# Designing a nanobody against a small CPxCG-related zinc finger protein

Target, a small CPxCG-related zinc finger protein from Actinomycetes: MGEDWRLTGQEASLVGRPLRLARWVPYRPGWDHDHCEFCWAEISDDETSHADFSEAWVTADDNRTWVCPACFDDFRGRFGWTIVT

Starting nanobody, numbered sequentially along the chain: QVQLVESGGGLVQAGGSLRLSCAASGFTFSRSPMRWYRQAPGKEREWVAAIRWDGDGTYYADSVKGRFTISRDNAKNTVYLQMNSLKPEDTAVYYCNVELFVNKYTRVDYWGQGTQVTVSA

All structures and binding outcomes here are computed predictions, not measurements.

## 1. Tyr59Trp

Does Tyr59Trp bind more tightly or more loosely than the template, meaning the best design so far?

Prediction: More loosely. The binder's Tyr59, in CDR2, rests against target Thr8 and Trp40. With tryptophan, no reliable complex emerges, perhaps because the larger ring fits poorly there. The starting design remains the template.

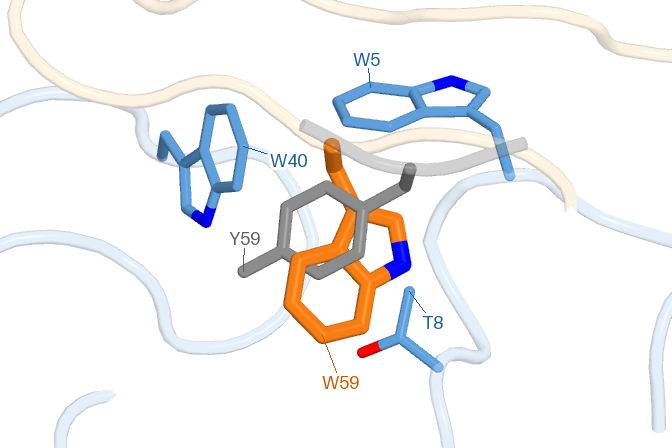
Tyr59Trp near target Trp5, Thr8 and Trp40, with the old side chain gray, the new one orange and target residues blue. Here and below, any dashes link polar atoms that lie close in one sampled model; the discussion ignores those that don't recur across predictions.

## 2. Arg52Met

Does Arg52Met gain or lose affinity?

Prediction: It loses affinity and is dropped. Arg52 in CDR2 lies against target Trp40, and methionine leaves the binder's placement uncertain. Arginine's flat, charged tip may suit that aromatic ring better than a neutral chain does.

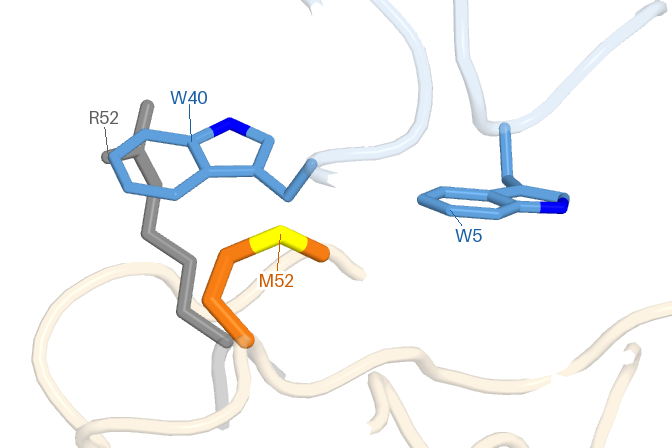
Arg52Met beside target Trp5 and Trp40.

## 3. Phe101Met

Would Phe101Met make the nanobody bind any differently?

Prediction: Yes, more weakly. Phe101 in CDR3 contacts target Cys39, Ala41, Asp52 and Phe53, whereas the methionine candidate has no dependable binding mode. A rigid ring probably fills this patch better, and phenylalanine stays.

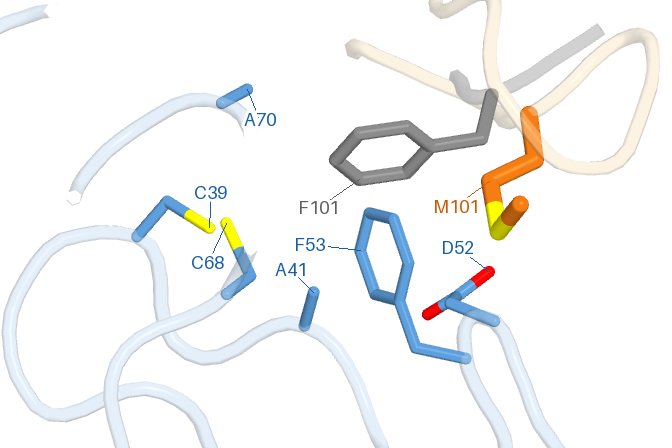
Phe101Met with target Cys39, Ala41, Asp52, Phe53, Cys68 and Ala70.

## 4. Arg35Lys

Is Arg35Lys bad news for binding?

Prediction: No, binding rises. Like arginine, lysine at this CDR1 position leans on target Trp5, and the binder's Ala50 now reaches that ring too. The slimmer side chain may let Trp5 settle closer. This candidate becomes the template.

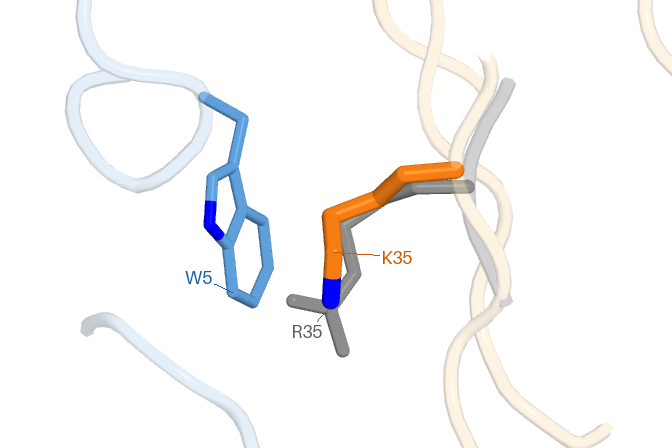
Arg35Lys beside target Trp5.

## 5. Tyr59Glu

How does Tyr59Glu affect recognition of the target?

Prediction: Recognition suffers. Glutamate keeps tyrosine's contacts with target Thr8 and Trp40, and the binder's Ala50 gains one with Trp40, so the contacts alone do not explain the loss. Negative charge may be unwelcome on this acidic target. The template is unchanged.

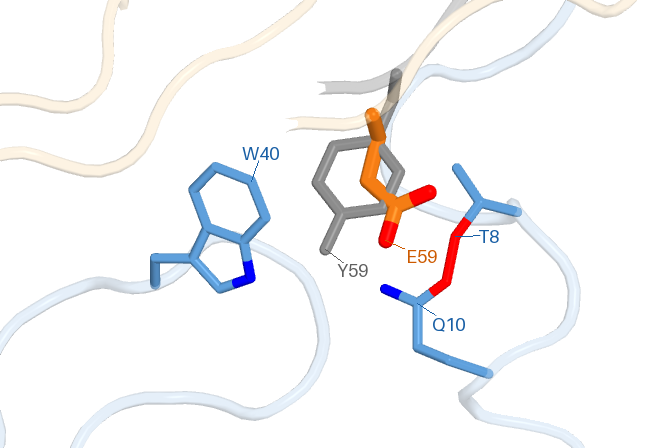
Tyr59Glu near target Thr8, Gln10 and Trp40.

## 6. Arg107Ser

Is Arg107Ser worth keeping?

Prediction: No, binding declines sharply. Arg107 in CDR3 touches Ala70 in a target helix but also sits near the like-charged target Arg6. Serine removes that charge, yet yields no trustworthy complex. Arginine's reach or charge seems to outweigh any repulsion.

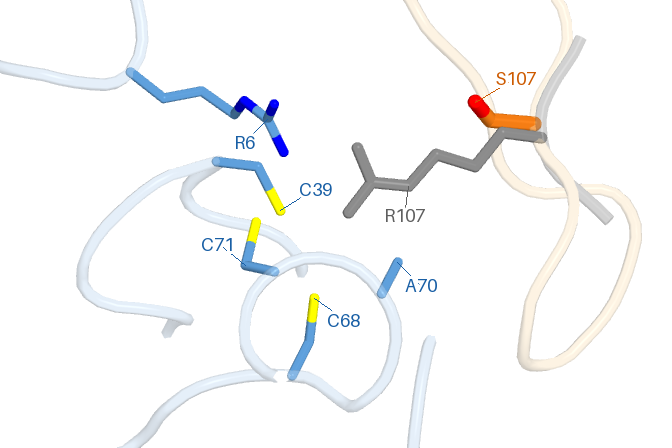
Arg107Ser with target Arg6, Cys39, Cys68, Ala70 and Cys71.

## 7. Trp53Ser

Does Trp53Ser tighten or loosen binding relative to the template?

Prediction: It tightens binding. Trp53 in CDR2 presses against target His35 and Trp40, both in strands. Serine instead hydrogen-bonds to Trp40, while the binder's Tyr59 loses touch with that residue. A small polar group apparently serves better here than bulk. The new template carries Arg35Lys/Trp53Ser.

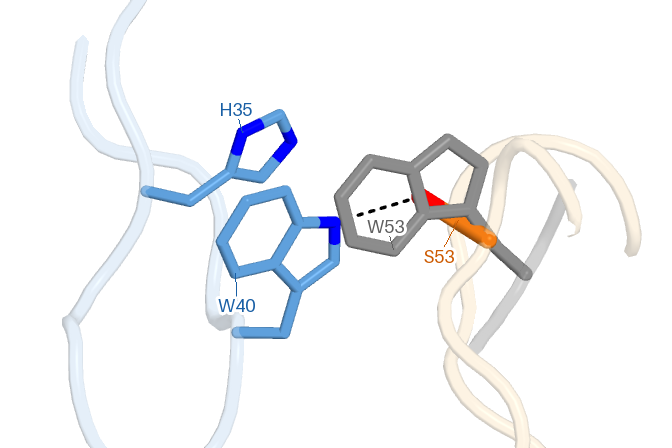
Trp53Ser beside target His35 and Trp40.

## 8. Arg31Leu

Is affinity gained or lost with Arg31Leu?

Prediction: Much is lost, and arginine stays. Arg31 in CDR1 forms a salt bridge with target Glu42. Leucine cannot pair with that charge, which may be why the candidate finds no convincing position on the target.

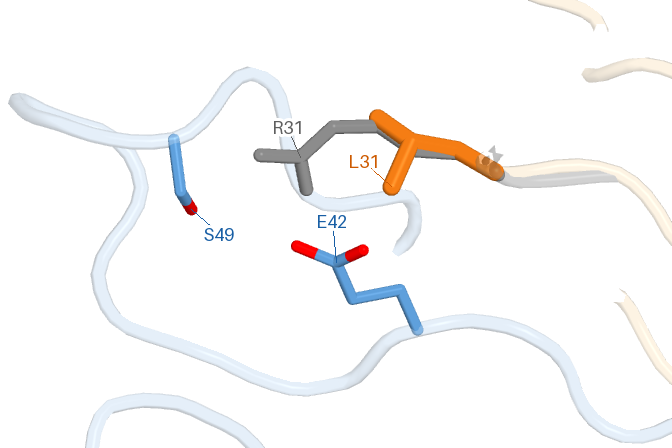
Arg31Leu near target Glu42 and Ser49, with the candidate laid onto the template's pose.

## 9. Lys35Trp

Would Lys35Trp change how the nanobody binds?

Prediction: Yes, it binds more weakly. Lysine lies against target Trp5, but the tryptophan candidate docks differently, with the new ring against target Arg28 and Trp31 and hydrogen-bonded to the backbone of Pro29. The original site probably lacks room for it. Lysine is retained.

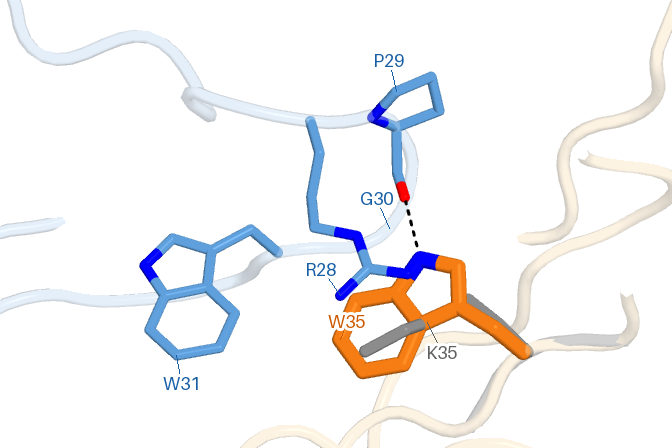
Lys35Trp with target Arg28, Pro29, Gly30 and Trp31, with the old binder laid onto the new pose.

## 10. Arg52Trp

Does Arg52Trp spell trouble for binding?

Prediction: Yes, binding suffers badly. Arg52's contact with target Trp40 gives way to an uncertain complex. Neither methionine nor tryptophan substitutes well, suggesting that this CDR2 position needs arginine's charge or shape more than hydrophobic surface. The replacement is discarded.

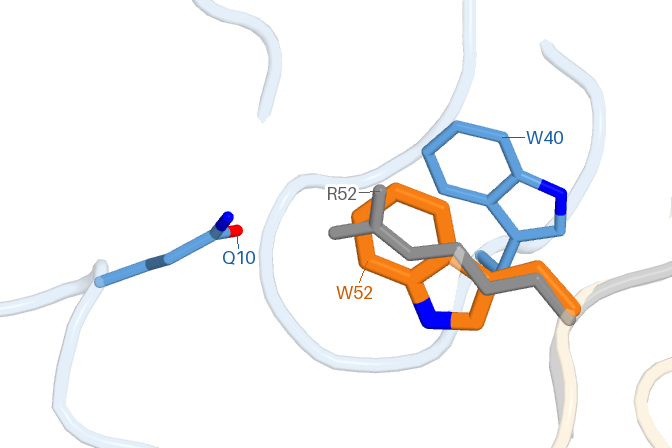
Arg52Trp near target Gln10 and Trp40.

## 11. Pro33Phe

What does Pro33Phe do to recognition?

Prediction: Recognition worsens greatly. In the template, Pro33 of CDR1 touches both Trp5 and Trp40 of the target. Phenylalanine gives no credible docking, possibly because it crowds those rings or alters a loop that proline holds in shape. Proline stays.

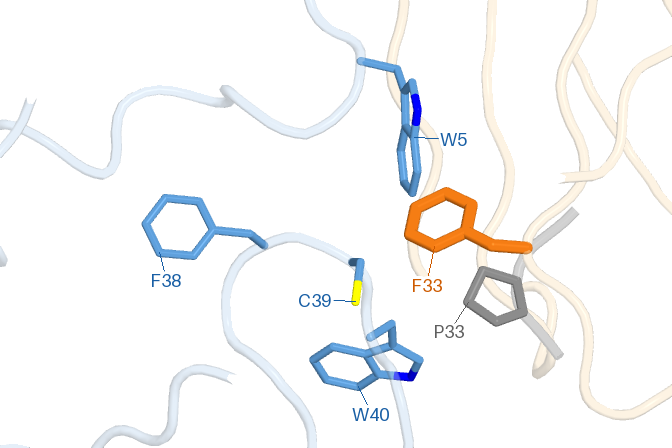
Pro33Phe with target Trp5, Phe38, Cys39 and Trp40.

## 12. Arg31Ile

Would Arg31Ile be worth adopting?

Prediction: No, binding falls steeply. Isoleucine, like leucine, cannot reproduce Arg31's salt bridge to target Glu42, and the binder's placement is again unresolved. Together these candidates suggest that the position needs a long, polar side chain.

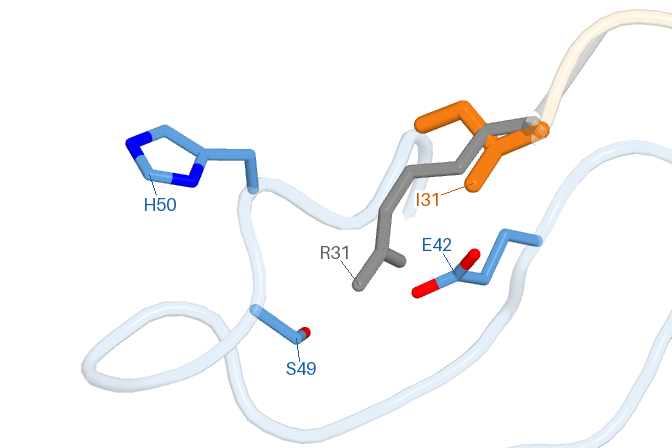
Arg31Ile near target Glu42, Ser49 and His50, with the candidate laid onto the template's pose.

## 13. Tyr59Arg

Does Tyr59Arg hold the target more tightly or more loosely than the template does?

Prediction: Far more tightly. Tyr59 now touches only target Thr8. Arginine lies against Trp5, Thr8 and Trp40 and hydrogen-bonds to the backbone of Trp5, Glu37 and Phe38, all in target loops. The binder's framework Trp47 also gains contact with Thr8, and its Arg52 with His35.

Arginine's long reach and hydrogen-bond donors probably suit these backbone carbonyls in a way that tyrosine, tryptophan and glutamate cannot. The template becomes Arg35Lys/Trp53Ser/Tyr59Arg.

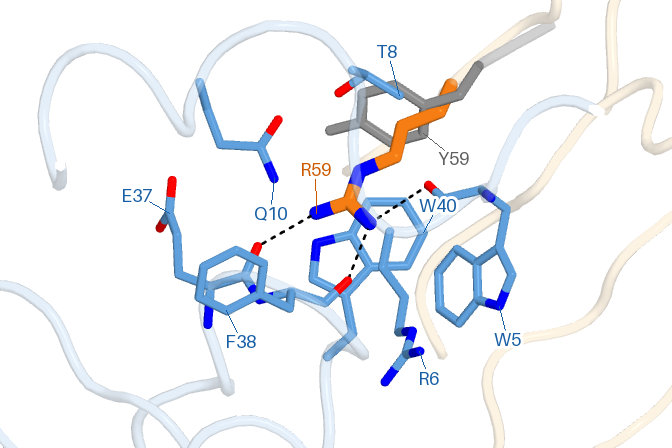
Tyr59Arg with target Trp5, Arg6, Thr8, Gln10, Glu37, Phe38 and Trp40.

## 14. Gly57Lys

Does Gly57Lys raise or lower affinity?

Prediction: Neither; affinity is about the same. Gly57 in CDR2 only grazes target Trp40. Lysine makes fuller contact, and the binder's Ala50 also meets that ring, but the added contact brings no evident benefit. The template stands.

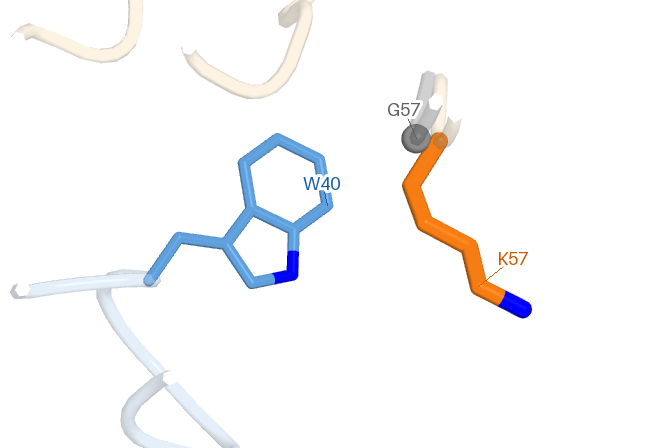
Gly57Lys beside target Trp40.

## 15. Gly57Asn

Would Gly57Asn bind any differently from the template?

Prediction: No, essentially no differently. Asparagine also turns glycine's faint contact with target Trp40 into a fuller one, again joined by the binder's Ala50. The position seems to tolerate charged and neutral polar groups without rewarding either, so glycine remains.

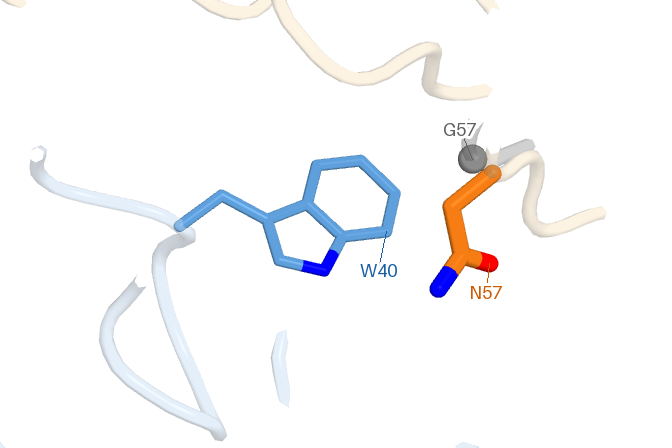
Gly57Asn beside target Trp40.

## 16. Ile51Val

Is Ile51Val bad news for binding?

Prediction: No, it is neutral news. Both isoleucine and the shorter valine at this CDR2 position merely brush target Trp40, so trimming the side chain probably changes little at the interface. The template keeps isoleucine.

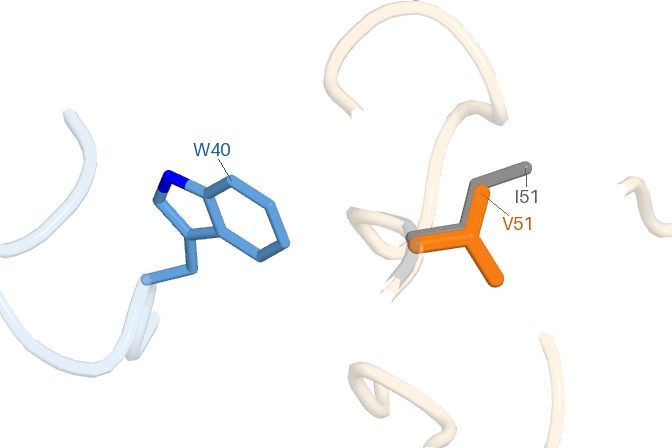
Ile51Val near target Trp40.

## 17. Pro33Met

How is recognition affected by Pro33Met?

Prediction: Recognition suffers. Pro33 contacts target Trp40 in the current template, while methionine reaches both Trp40 and Trp5, so lost contact is not the explanation. As with phenylalanine, giving up proline's compactness or rigidity may be the cost. The replacement is dropped.

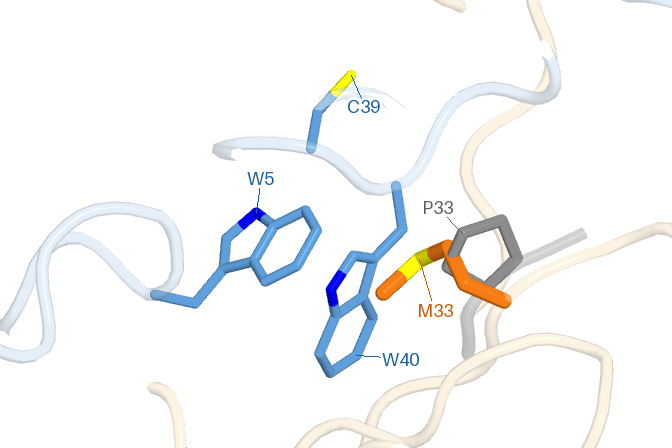
Pro33Met with target Trp5, Cys39 and Trp40.

## 18. Lys104Ile

Is Lys104Ile worth keeping for the sake of binding?

Prediction: Not especially; binding barely changes. Lys104 in CDR3 touches target Phe53 and Pro69, and isoleucine keeps only Phe53. Neither the positive charge nor the Pro69 contact appears essential here. The template is unchanged.

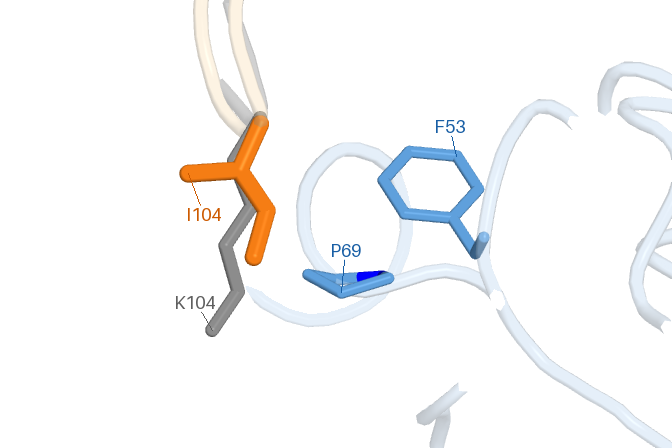
Lys104Ile beside target Phe53 and Pro69.

## The resulting design

The best design overall is Arg35Lys/Trp53Ser/Tyr59Arg. It has a confidently modelled interface and is predicted to bind far better than the starting nanobody.

Final sequence: QVQLVESGGGLVQAGGSLRLSCAASGFTFSRSPMKWYRQAPGKEREWVAAIRSDGDGTRYADSVKGRFTISRDNAKNTVYLQMNSLKPEDTAVYYCNVELFVNKYTRVDYWGQGTQVTVSA

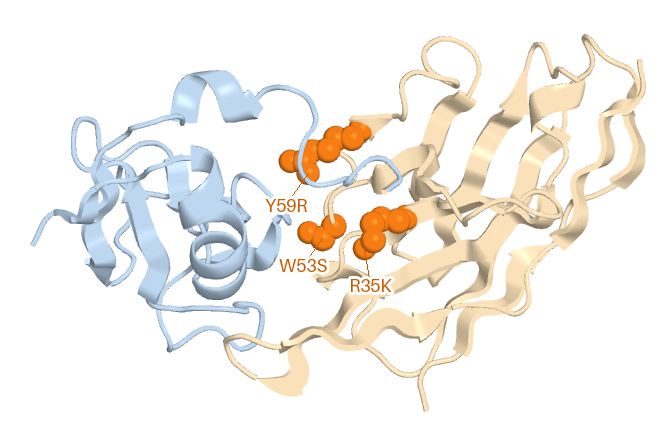
The whole final complex, with the target pale blue, the binder pale orange and side chains that differ from the start as orange spheres.

## What this target wants from a binder

The predictions favor a binder gathered around target Trp5 and Trp40. Arginine at binder position 59 touches both rings and bonds to the nearby backbone. Trp5 is also met by slim Lys35, Ala50 and framework Trp47, and Trp40 by compact Pro33 and by Arg52. At position 53, small, polar serine is preferred to tryptophan.

In CDR3, the predictions favor aromatic Phe101, against target Ala41, Asp52, Phe53 and Ala70, and long, positive Arg107, which forms a salt bridge with target Asp74 in the final model. Arginine is also favored at CDR1 position 31, although it ends up hydrogen-bonded to the backbone of target His50 instead of paired with Glu42.

Binder positions 51, 57 and 104 tolerate the replacements tried. The predictions argue against bulky rings at 33, 35, 52 and 53, tryptophan or glutamate at 59, methionine at 33, 52 or 101, branched hydrophobic residues at 31, and serine at 107. Extra contact alone does not reliably improve predicted binding.